# Reshaping a nanobody against a DUF1844 protein

The starting design is a 121-residue nanobody that sits across the helices and a neighbouring loop of its target, a DUF1844 domain-containing protein from a Planctomycetota bacterium. All structures and binding effects described here come from computation, not experiment.

Target sequence: MSDTVPPATFLNFLSGLASQALMQFGEIPSPITGERAVNPAYARYTVQLLEVLAQKTAGNRSPEEETYLMAMLTDLRSRLELLPPAERP

Starting nanobody: QVQLQESGGGLVQAGGSLRLSCAASGRDFSNNPVGWYRQAPGKERELVATITFFGYTAYADSVRGRFTIARDNAKNTVYLQMNSLNPEDTAVYYCNAYILNVDEGKIERYWGQGTQVTVSS

Structure prediction before any mutation:
């Protein structure tokens, strides 16, 4: 069994953040509790973090990175819009 | 297009071990969340184990300490090592992964076709 660390690339970093968001949206169980739970405040924070990254890297992304980031944000923004407003902390 | 394929199922005596494999074709899924689920006859599909981007793992209470999920990025494969099997572990085991469909802007959930595990007493 070999668990190798993925290469340090922007795409891999974005994939990690997407995985974190999926956990916070309740799609994937928490590695701590083993259970699925919606964490709206943290889900919003993670998407906001991706928005900050989009702003800070604007004009400095390869075409592949651009396509990946925009597609990811499209999905995650739509998930945020489905959350009830009363789920804010 | 991503295709997930489970393998390694079979018939085993109680107390025995099996190692399941989940391999992806057409796409590297080394950075994607992968889970193992199982479904026994007449029951709903239940989570068994997950592994995420940095190798964080989670397990159902019923398998903790007996099952181990691991990822081999060089082979683009996720494994489920199942030890100390008992008849209640009998089920079809499925893997899934969450993979971004860039053309549609959607993170989609992909399932394999499943592999049967049968534990006899």
């Amino acid at each position: 069994m070999s668990d190798t660390v993925p290469p340090a690339t922007f795409l891999n970093f974005l994939s990690g953040l997407a995985s974190q968001a999926l956990m916070q949206f309740g799609e994937i169980p928490s590695p701590i509790t083993g259970e699925r739970a919606v964490n709206p405040a943290y889900a919003r924070y993670t998407v906001q973090l991706l928005e900050v990254l989009a702003q800070k890297t604007a004009g400095n992304r390869s075409p592949e990175e651009e396509t990946y980031l925009m597609a990811m944000l499209t999905d995650l923004r739509s998930r945020l819009e489905l959350l009830p407003p009363a789920e804010r902390p | 297009q991503v295709q997930l394929q489970e393998s390694g199922g079979g018939l085993v005596q109680a107390g025995g071990s099996l190692r399941l494999s989940c391999a992806a074709s057409g796409r590297d899924f080394s950075n994607n969340p992968v889970g193992w689920y199982r479904q026994a006859p007449g029951k709903e599909r239940e989570l068994v184990a997950t592994i995420t981007f940095f190798g964080y793992t989670a397990y159902a209470d019923s398998v903790r300490g007996r099952f181990t999920i691991a990822r081999d990025n060089a082979k683009n494969t996720v494994y489920l090592q199942m030890n100390s099997l008992n008849p209640e572990d009998t089920a079809v085991y499925y893997c899934n992964a969450y993979i971004l469909n860039v053309d549609e802007g959607k993170i989609e959930r992909y399932w394999g076709q499943g592999t049967q595990v049968t534990v006899s007493s």

Residues are numbered sequentially along each chain, without an antibody numbering scheme. In the nanobody's CDR3, Leu100, Val102 and Ile107 lie along the target helix running from Thr67 to Arg79, while Tyr98 meets the target's Leu22, Glu27 and Ile28. CDR1 and CDR2 reach the target helix bearing Asn12, Gly16 and Ser19, and CDR2 and the framework cover the target's loop at Pro29 and Pro31.

Each variant is built on and compared with the parent sequence, meaning the best design up to that point. Substitutions are always in the nanobody.

## p.Leu100Asn

This variant is expected to be a much weaker binder. In the parent sequence, CDR3's Leu100 rests against the target's Tyr68, Ala71 and Met72; with asparagine, the model cannot place the nanobody reliably. The side chains are similar in size, so the likely problem is putting a polar amide on a greasy patch.

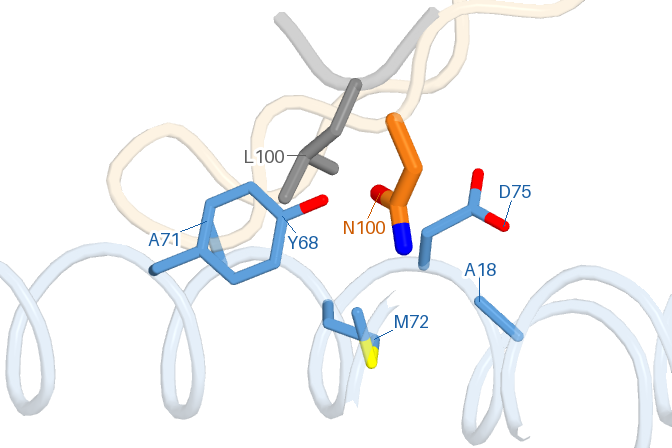
p.Leu100Asn laid onto the parent's pose near target Tyr68, Ala71 and Met72, with the old side chain gray, the new one orange and target residues blue. Throughout, dashed lines are the polar contacts of just the one model drawn; the text follows the consensus of the predictions, so the two can differ.

## p.Phe53Val + p.Leu100Tyr

Predicted binding is sharply reduced, and no dependable pose emerges. Valine shortens CDR2's Phe53, which covered the target's Gly16, while tyrosine brings a bulky ring to the patch Leu100 occupied. Lost coverage or crowding could be responsible, and the pairing leaves that open.

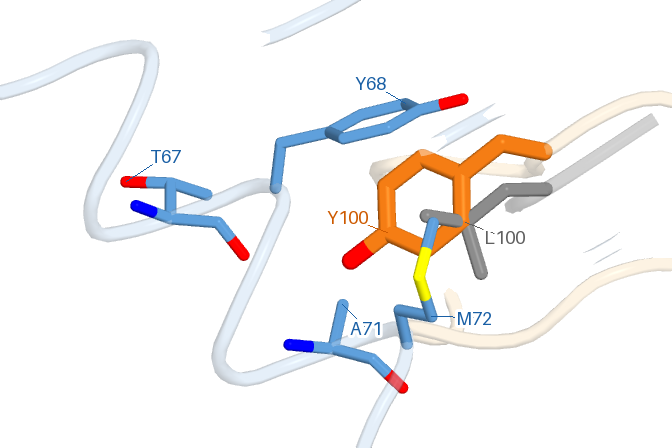
p.Leu100Tyr laid onto the parent's pose beside target Thr67, Tyr68, Ala71 and Met72.

## p.Leu100Pro

By the model, this nanobody is far less likely to bind. It has no convincing placement on the target. Proline is nonpolar, but it lacks leucine's reach toward the target's Tyr68 and Met72 and constrains the backbone, so hydrophobicity alone appears insufficient here.

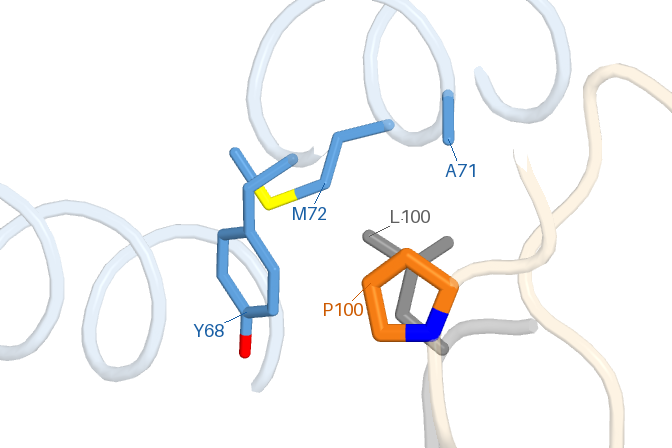
p.Leu100Pro with target Tyr68, Ala71 and Met72.

## p.Pro33Val

Predicted binding is essentially unchanged. Valine takes over this CDR1 proline's contacts with the target's Ser19 and Ile28, suggesting that another compact side chain can do the job. Elsewhere, the nanobody's Phe54 gains contact with target Gly16, while its Asn31 and Asn73 lose their contacts with target Pro6 and Thr4, respectively. Pro33 stays.

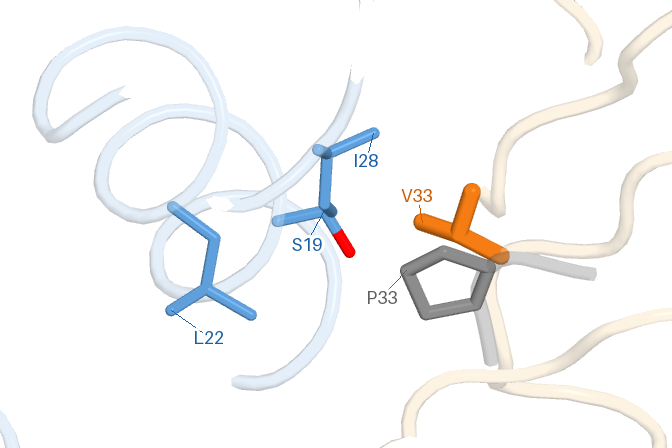
p.Pro33Val among target Ser19, Leu22 and Ile28.

## p.Ile107Lys

A much weaker binder is expected, and the model finds no reliable pose. CDR3's Ile107 lies against the target's Leu22, Asp75 and Leu76, with its backbone hydrogen-bonded to target Asp75 and Arg79. That aspartate might seem to invite a lysine, but the new charge would also sit near the target's leucines and arginine, probably a poor exchange for branched hydrocarbon.

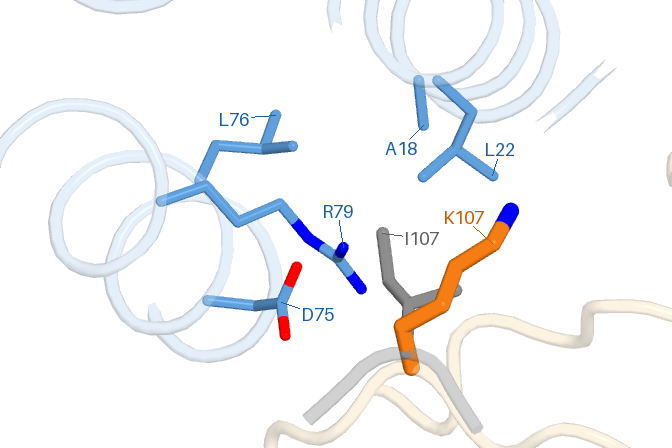
p.Ile107Lys laid onto the parent's pose near target Leu22, Asp75, Leu76 and Arg79.

## p.Tyr98Asn + p.Lys106His

Predicted binding falls steeply, leaving no trustworthy pose. Tyr98 had spread its ring over the target's Leu22, Glu27 and Ile28 and hydrogen-bonded to the backbone of that glutamate. Lys106, also in CDR3, only grazed target Ala71 and Asp75. Losing the ring is the more plausible cause, although neither substitution is tested alone.

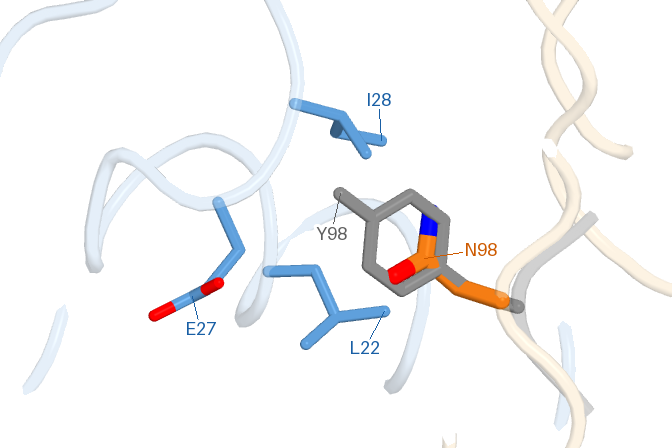
p.Tyr98Asn beside target Leu22, Glu27 and Ile28.

## p.Arg27Gln + p.Gly105Asn

The variant is about as likely to bind as its parent, by the model. In CDR1, Arg27 only brushed the target's Tyr68, and glutamine makes no lasting contact. In CDR3, Asn105 trades glycine's backbone hydrogen bond with target Asp75 for packing against target Ala71 and Thr74. The nanobody's Asn31 also gains a backbone hydrogen bond to target Ser15, while its Asn73 loses the bond to target Thr4. Neither substitution is kept.

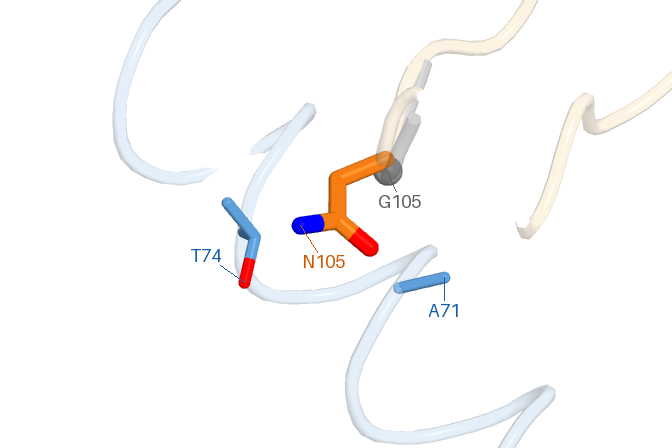
p.Gly105Asn next to target Ala71 and Thr74.

## p.Asn32Leu

Predicted binding is improved. CDR1's Asn32 had no consistent contact, whereas leucine packs against the target's Ser15, plausibly filling unused space along the helix. The surroundings shift too: the nanobody's Phe54 replaces Phe53 over target Gly16, its Asn31 leaves target Pro6, and its Tyr37 loses a hydrogen bond to target Arg36. Leu32 enters the parent sequence.

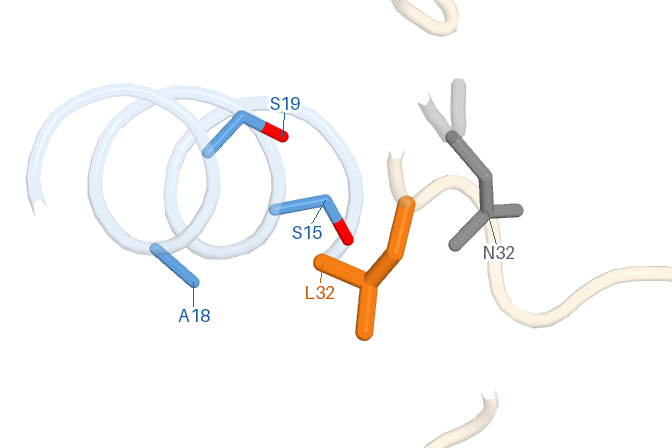
p.Asn32Leu facing target Ser15, Ala18 and Ser19.

## p.Phe54His + p.Arg109Lys

This pair is expected to make a far weaker binder, with no dependable placement. CDR2's Phe54 covered the target's Pro6, Asn12 and Gly16, a surface that may suit a more polar ring less well. CDR3's Arg109 sat near the like-charged target Arg36, and lysine keeps that charge while offering fewer hydrogen-bond donors. Either change could contribute.

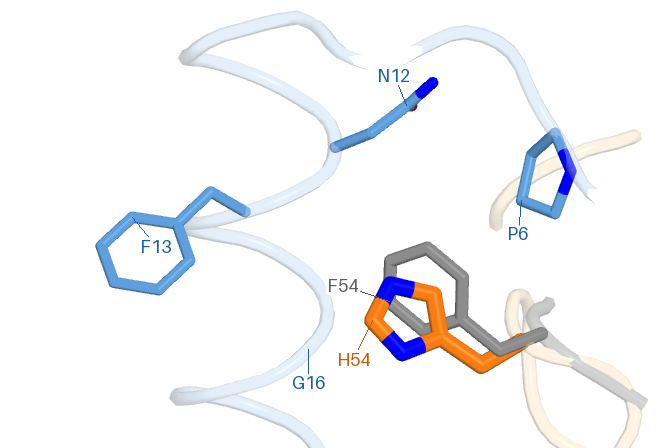
p.Phe54His laid onto the parent's pose near target Pro6, Asn12, Phe13 and Gly16.

## p.Thr52Ile + p.Ile107Arg

The model makes binding much less likely and settles on no clear pose. CDR2's Thr52 had only a glancing contact with target Ile28, whereas Ile107 packed against target Leu22 and Asp75. Together with the lysine variant, this suggests that a long, positive side chain fits poorly at position 107, though Ile52 may share the blame.

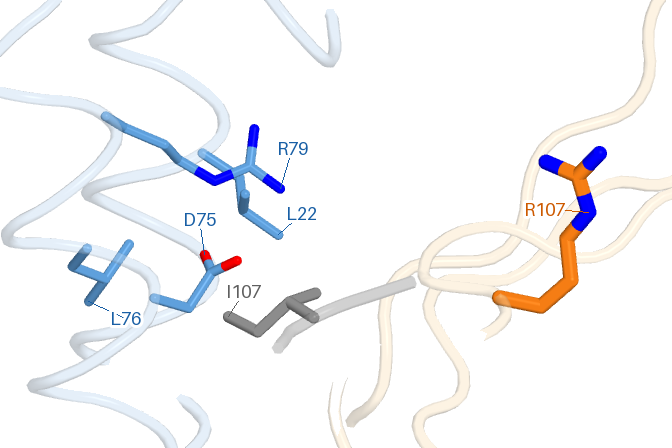
p.Ile107Arg laid onto the parent's pose among target Leu22, Asp75, Leu76 and Arg79.

## p.Thr50Tyr + p.Tyr98Phe

The result is expected to be a stronger binder. CDR2's Thr50 touched the target's Pro29; the longer tyrosine reaches target Met23 and Ile28 and hydrogen-bonds to the backbone of that proline. Phe98 keeps the packing on target Leu22, Glu27 and Ile28 but gives up tyrosine's hydrogen bonds to the glutamate, whose backbone now bonds to the nanobody's Arg109.

Meanwhile, the nanobody's Leu100 loses contact with target Met72, and its Val102 with target Tyr68. Broader coverage of the target's loop may explain the gain, but the credit belongs to the pair, and both are carried forward.

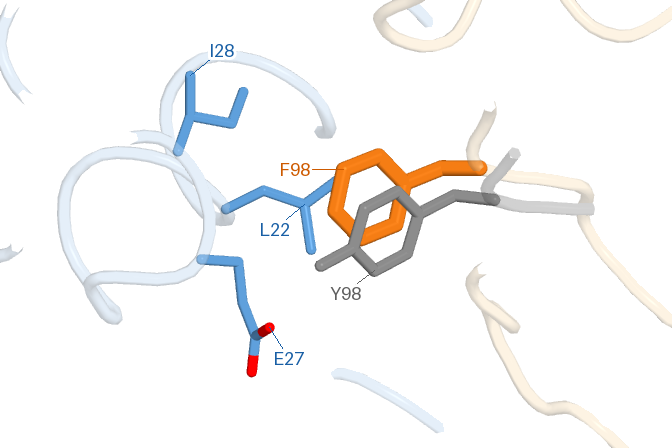
p.Tyr98Phe against target Leu22, Glu27 and Ile28.

## p.Phe53Leu + p.Lys106Arg

Predicted binding holds steady. Phe53 now lies against the target's Pro6 and Asn12, and leucine preserves that packing. Arg106, like the lysine before it, merely skims target Ala71 and Asp75. These conservative swaps appear to add nothing, and the parent sequence stands.

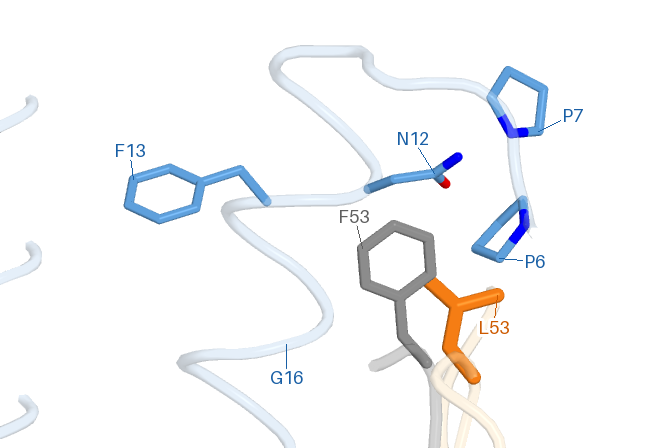
p.Phe53Leu near target Pro6, Asn12 and Gly16.

## p.Tyr59Phe

The model sees no real difference in the likelihood of binding. CDR2's Tyr59 only just reached the target's Pro31, and phenylalanine makes no persistent contact. The hydroxyl seems to matter little at this edge of the interface, and Tyr59 is retained.

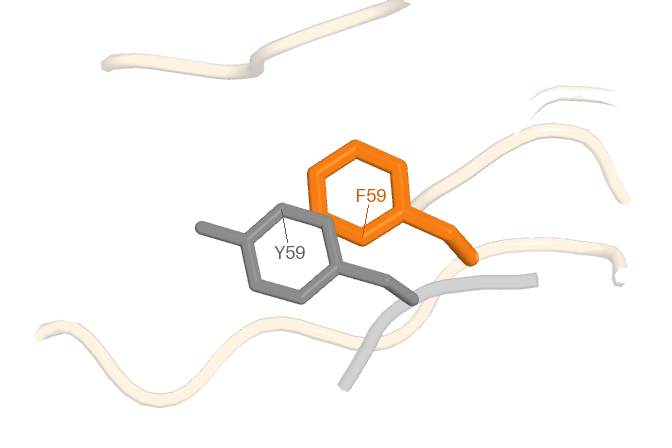
p.Tyr59Phe, with no target residue close enough to be drawn.

## p.Pro33Thr + p.Phe54Val

Expected binding strength is about the same. Thr33 keeps proline's contact with target Ile28 and turns the packing on target Ser19 into a hydrogen bond. Val54 touches target Asn12, where phenylalanine covered target Phe13 and Gly16. The nanobody's Ser30, Leu32 and Leu100 also pick up contacts with target Tyr68, Ser15 and Met72, respectively. Gains may be offsetting the lost ring, and neither substitution is adopted.

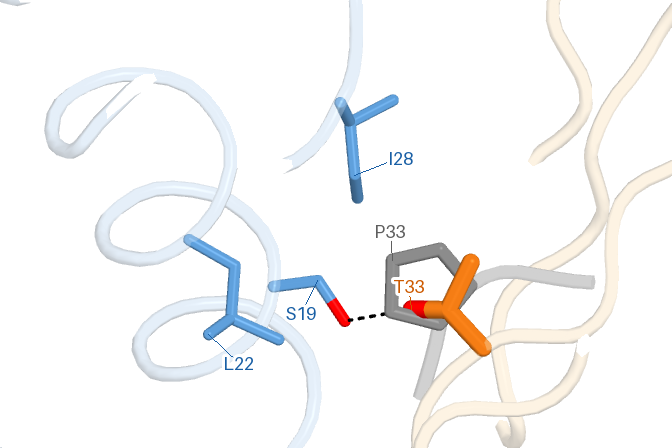
p.Pro33Thr beside target Ser19, Leu22 and Ile28.

## p.Phe29Tyr + p.Phe53His

This variant is more likely to bind, by the model. CDR1's position 29 has no stable target contact with either ring. Where Phe53 lay against the target's Pro6 and Asn12, histidine packs on target Asn12, Ser15 and Gly16 and hydrogen-bonds to the backbone at Asn12 and Gly16.

Glycine leaves a helix backbone exposed, which could suit a flat ring with polar nitrogens. His53 is thus the likelier contributor, though an indirect effect of Tyr29 is possible. Both join the parent sequence.

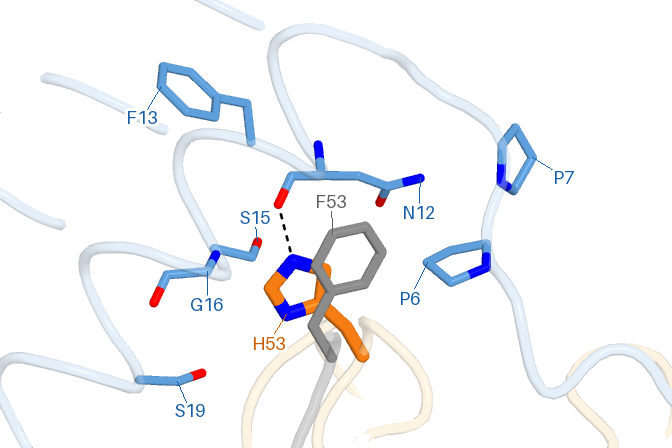
p.Phe53His along target Asn12, Ser15 and Gly16.

## p.Phe98Tyr + p.Asn101Asp

Predicted binding is greatly reduced, although the nanobody still has a pose. Tyr98 packs on target Leu22 and Ile28 and restores hydrogen bonds to target Glu27, replacing phenylalanine's packing on that residue. CDR3's Asp101, like the asparagine, scarcely reaches target Ala71.

The nanobody's Tyr37 swaps packing on target Pro29 for a hydrogen bond to target Arg36, and its Tyr50 gains packing and a hydrogen bond at that proline. Its Leu47 loses target Pro31, and its Ile107 loses target Leu76. These shifts do not clearly explain so large a drop. Earlier parents carried Tyr98, so the new negative charge is a suspect, but it is not isolated. Both substitutions are dropped.

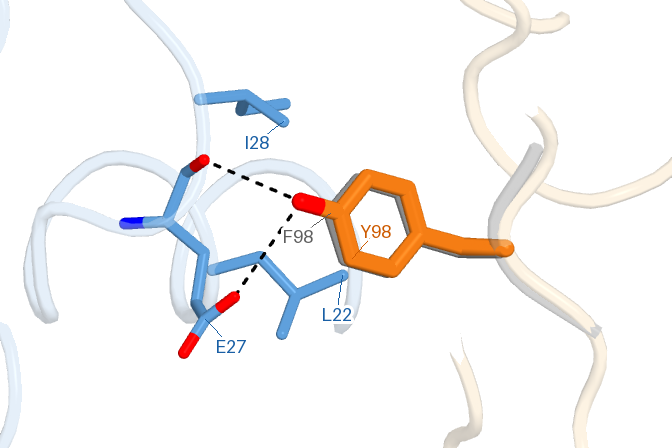
p.Phe98Tyr with target Leu22, Glu27 and Ile28.

## The final design

The best design overall carries p.Phe29Tyr + p.Asn32Leu + p.Thr50Tyr + p.Phe53His + p.Tyr98Phe. It is expected to be a much stronger binder than the starting nanobody, and its interface is modelled with confidence.

Final nanobody: QVQLQESGGGLVQAGGSLRLSCAASGRDYSNLPVGWYRQAPGKERELVAYITHFGYTAYADSVRGRFTIARDNAKNTVYLQMNSLNPEDTAVYYCNAFILNVDEGKIERYWGQGTQVTVSS

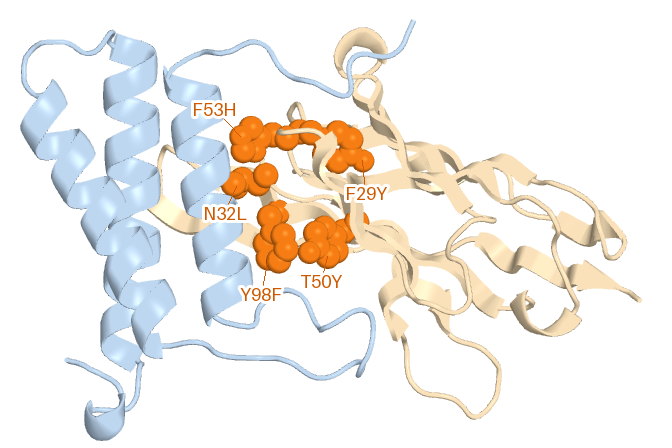
The whole final complex, with the target pale blue, the nanobody pale orange and side chains that differ from the start as orange spheres.

## What this target wants from a binder

The predictions favor a nonpolar CDR3 face: leucine at 100 against the target's Tyr68, Ala71 and Met72, valine at 102 beside it, and isoleucine at 107 against the target's Leu22, Asp75 and Leu76. Backbone hydrogen bonds from the nanobody's Gly105 and Ile107 support that face.

Around the target's Leu22, Met23, Glu27 and Ile28, they favor aromatic rings, with the nanobody's Tyr50 and Phe98 as a pair. Its Arg109 adds a salt bridge to that glutamate, and its framework residues Tyr37 and Leu47 cover target Pro29.

Along the target helix from Asn12 to Ser19, the favored nanobody combines a hydrogen-bonding His53, introduced with Tyr29, with nonpolar Phe54 and a compact residue at 33. Leucine at 32 is also preferred over asparagine, although its Ser15 contact is not prominent in the final model.

The clearest things to avoid are asparagine or proline at nanobody position 100 and lysine at 107. Tyr100, Arg107, Asn98, His54 and Asp101 also warrant caution, though each fares poorly in the predictions only alongside another substitution. Conservative changes at the rim, such as Phe59 or Arg106, are predicted to offer little.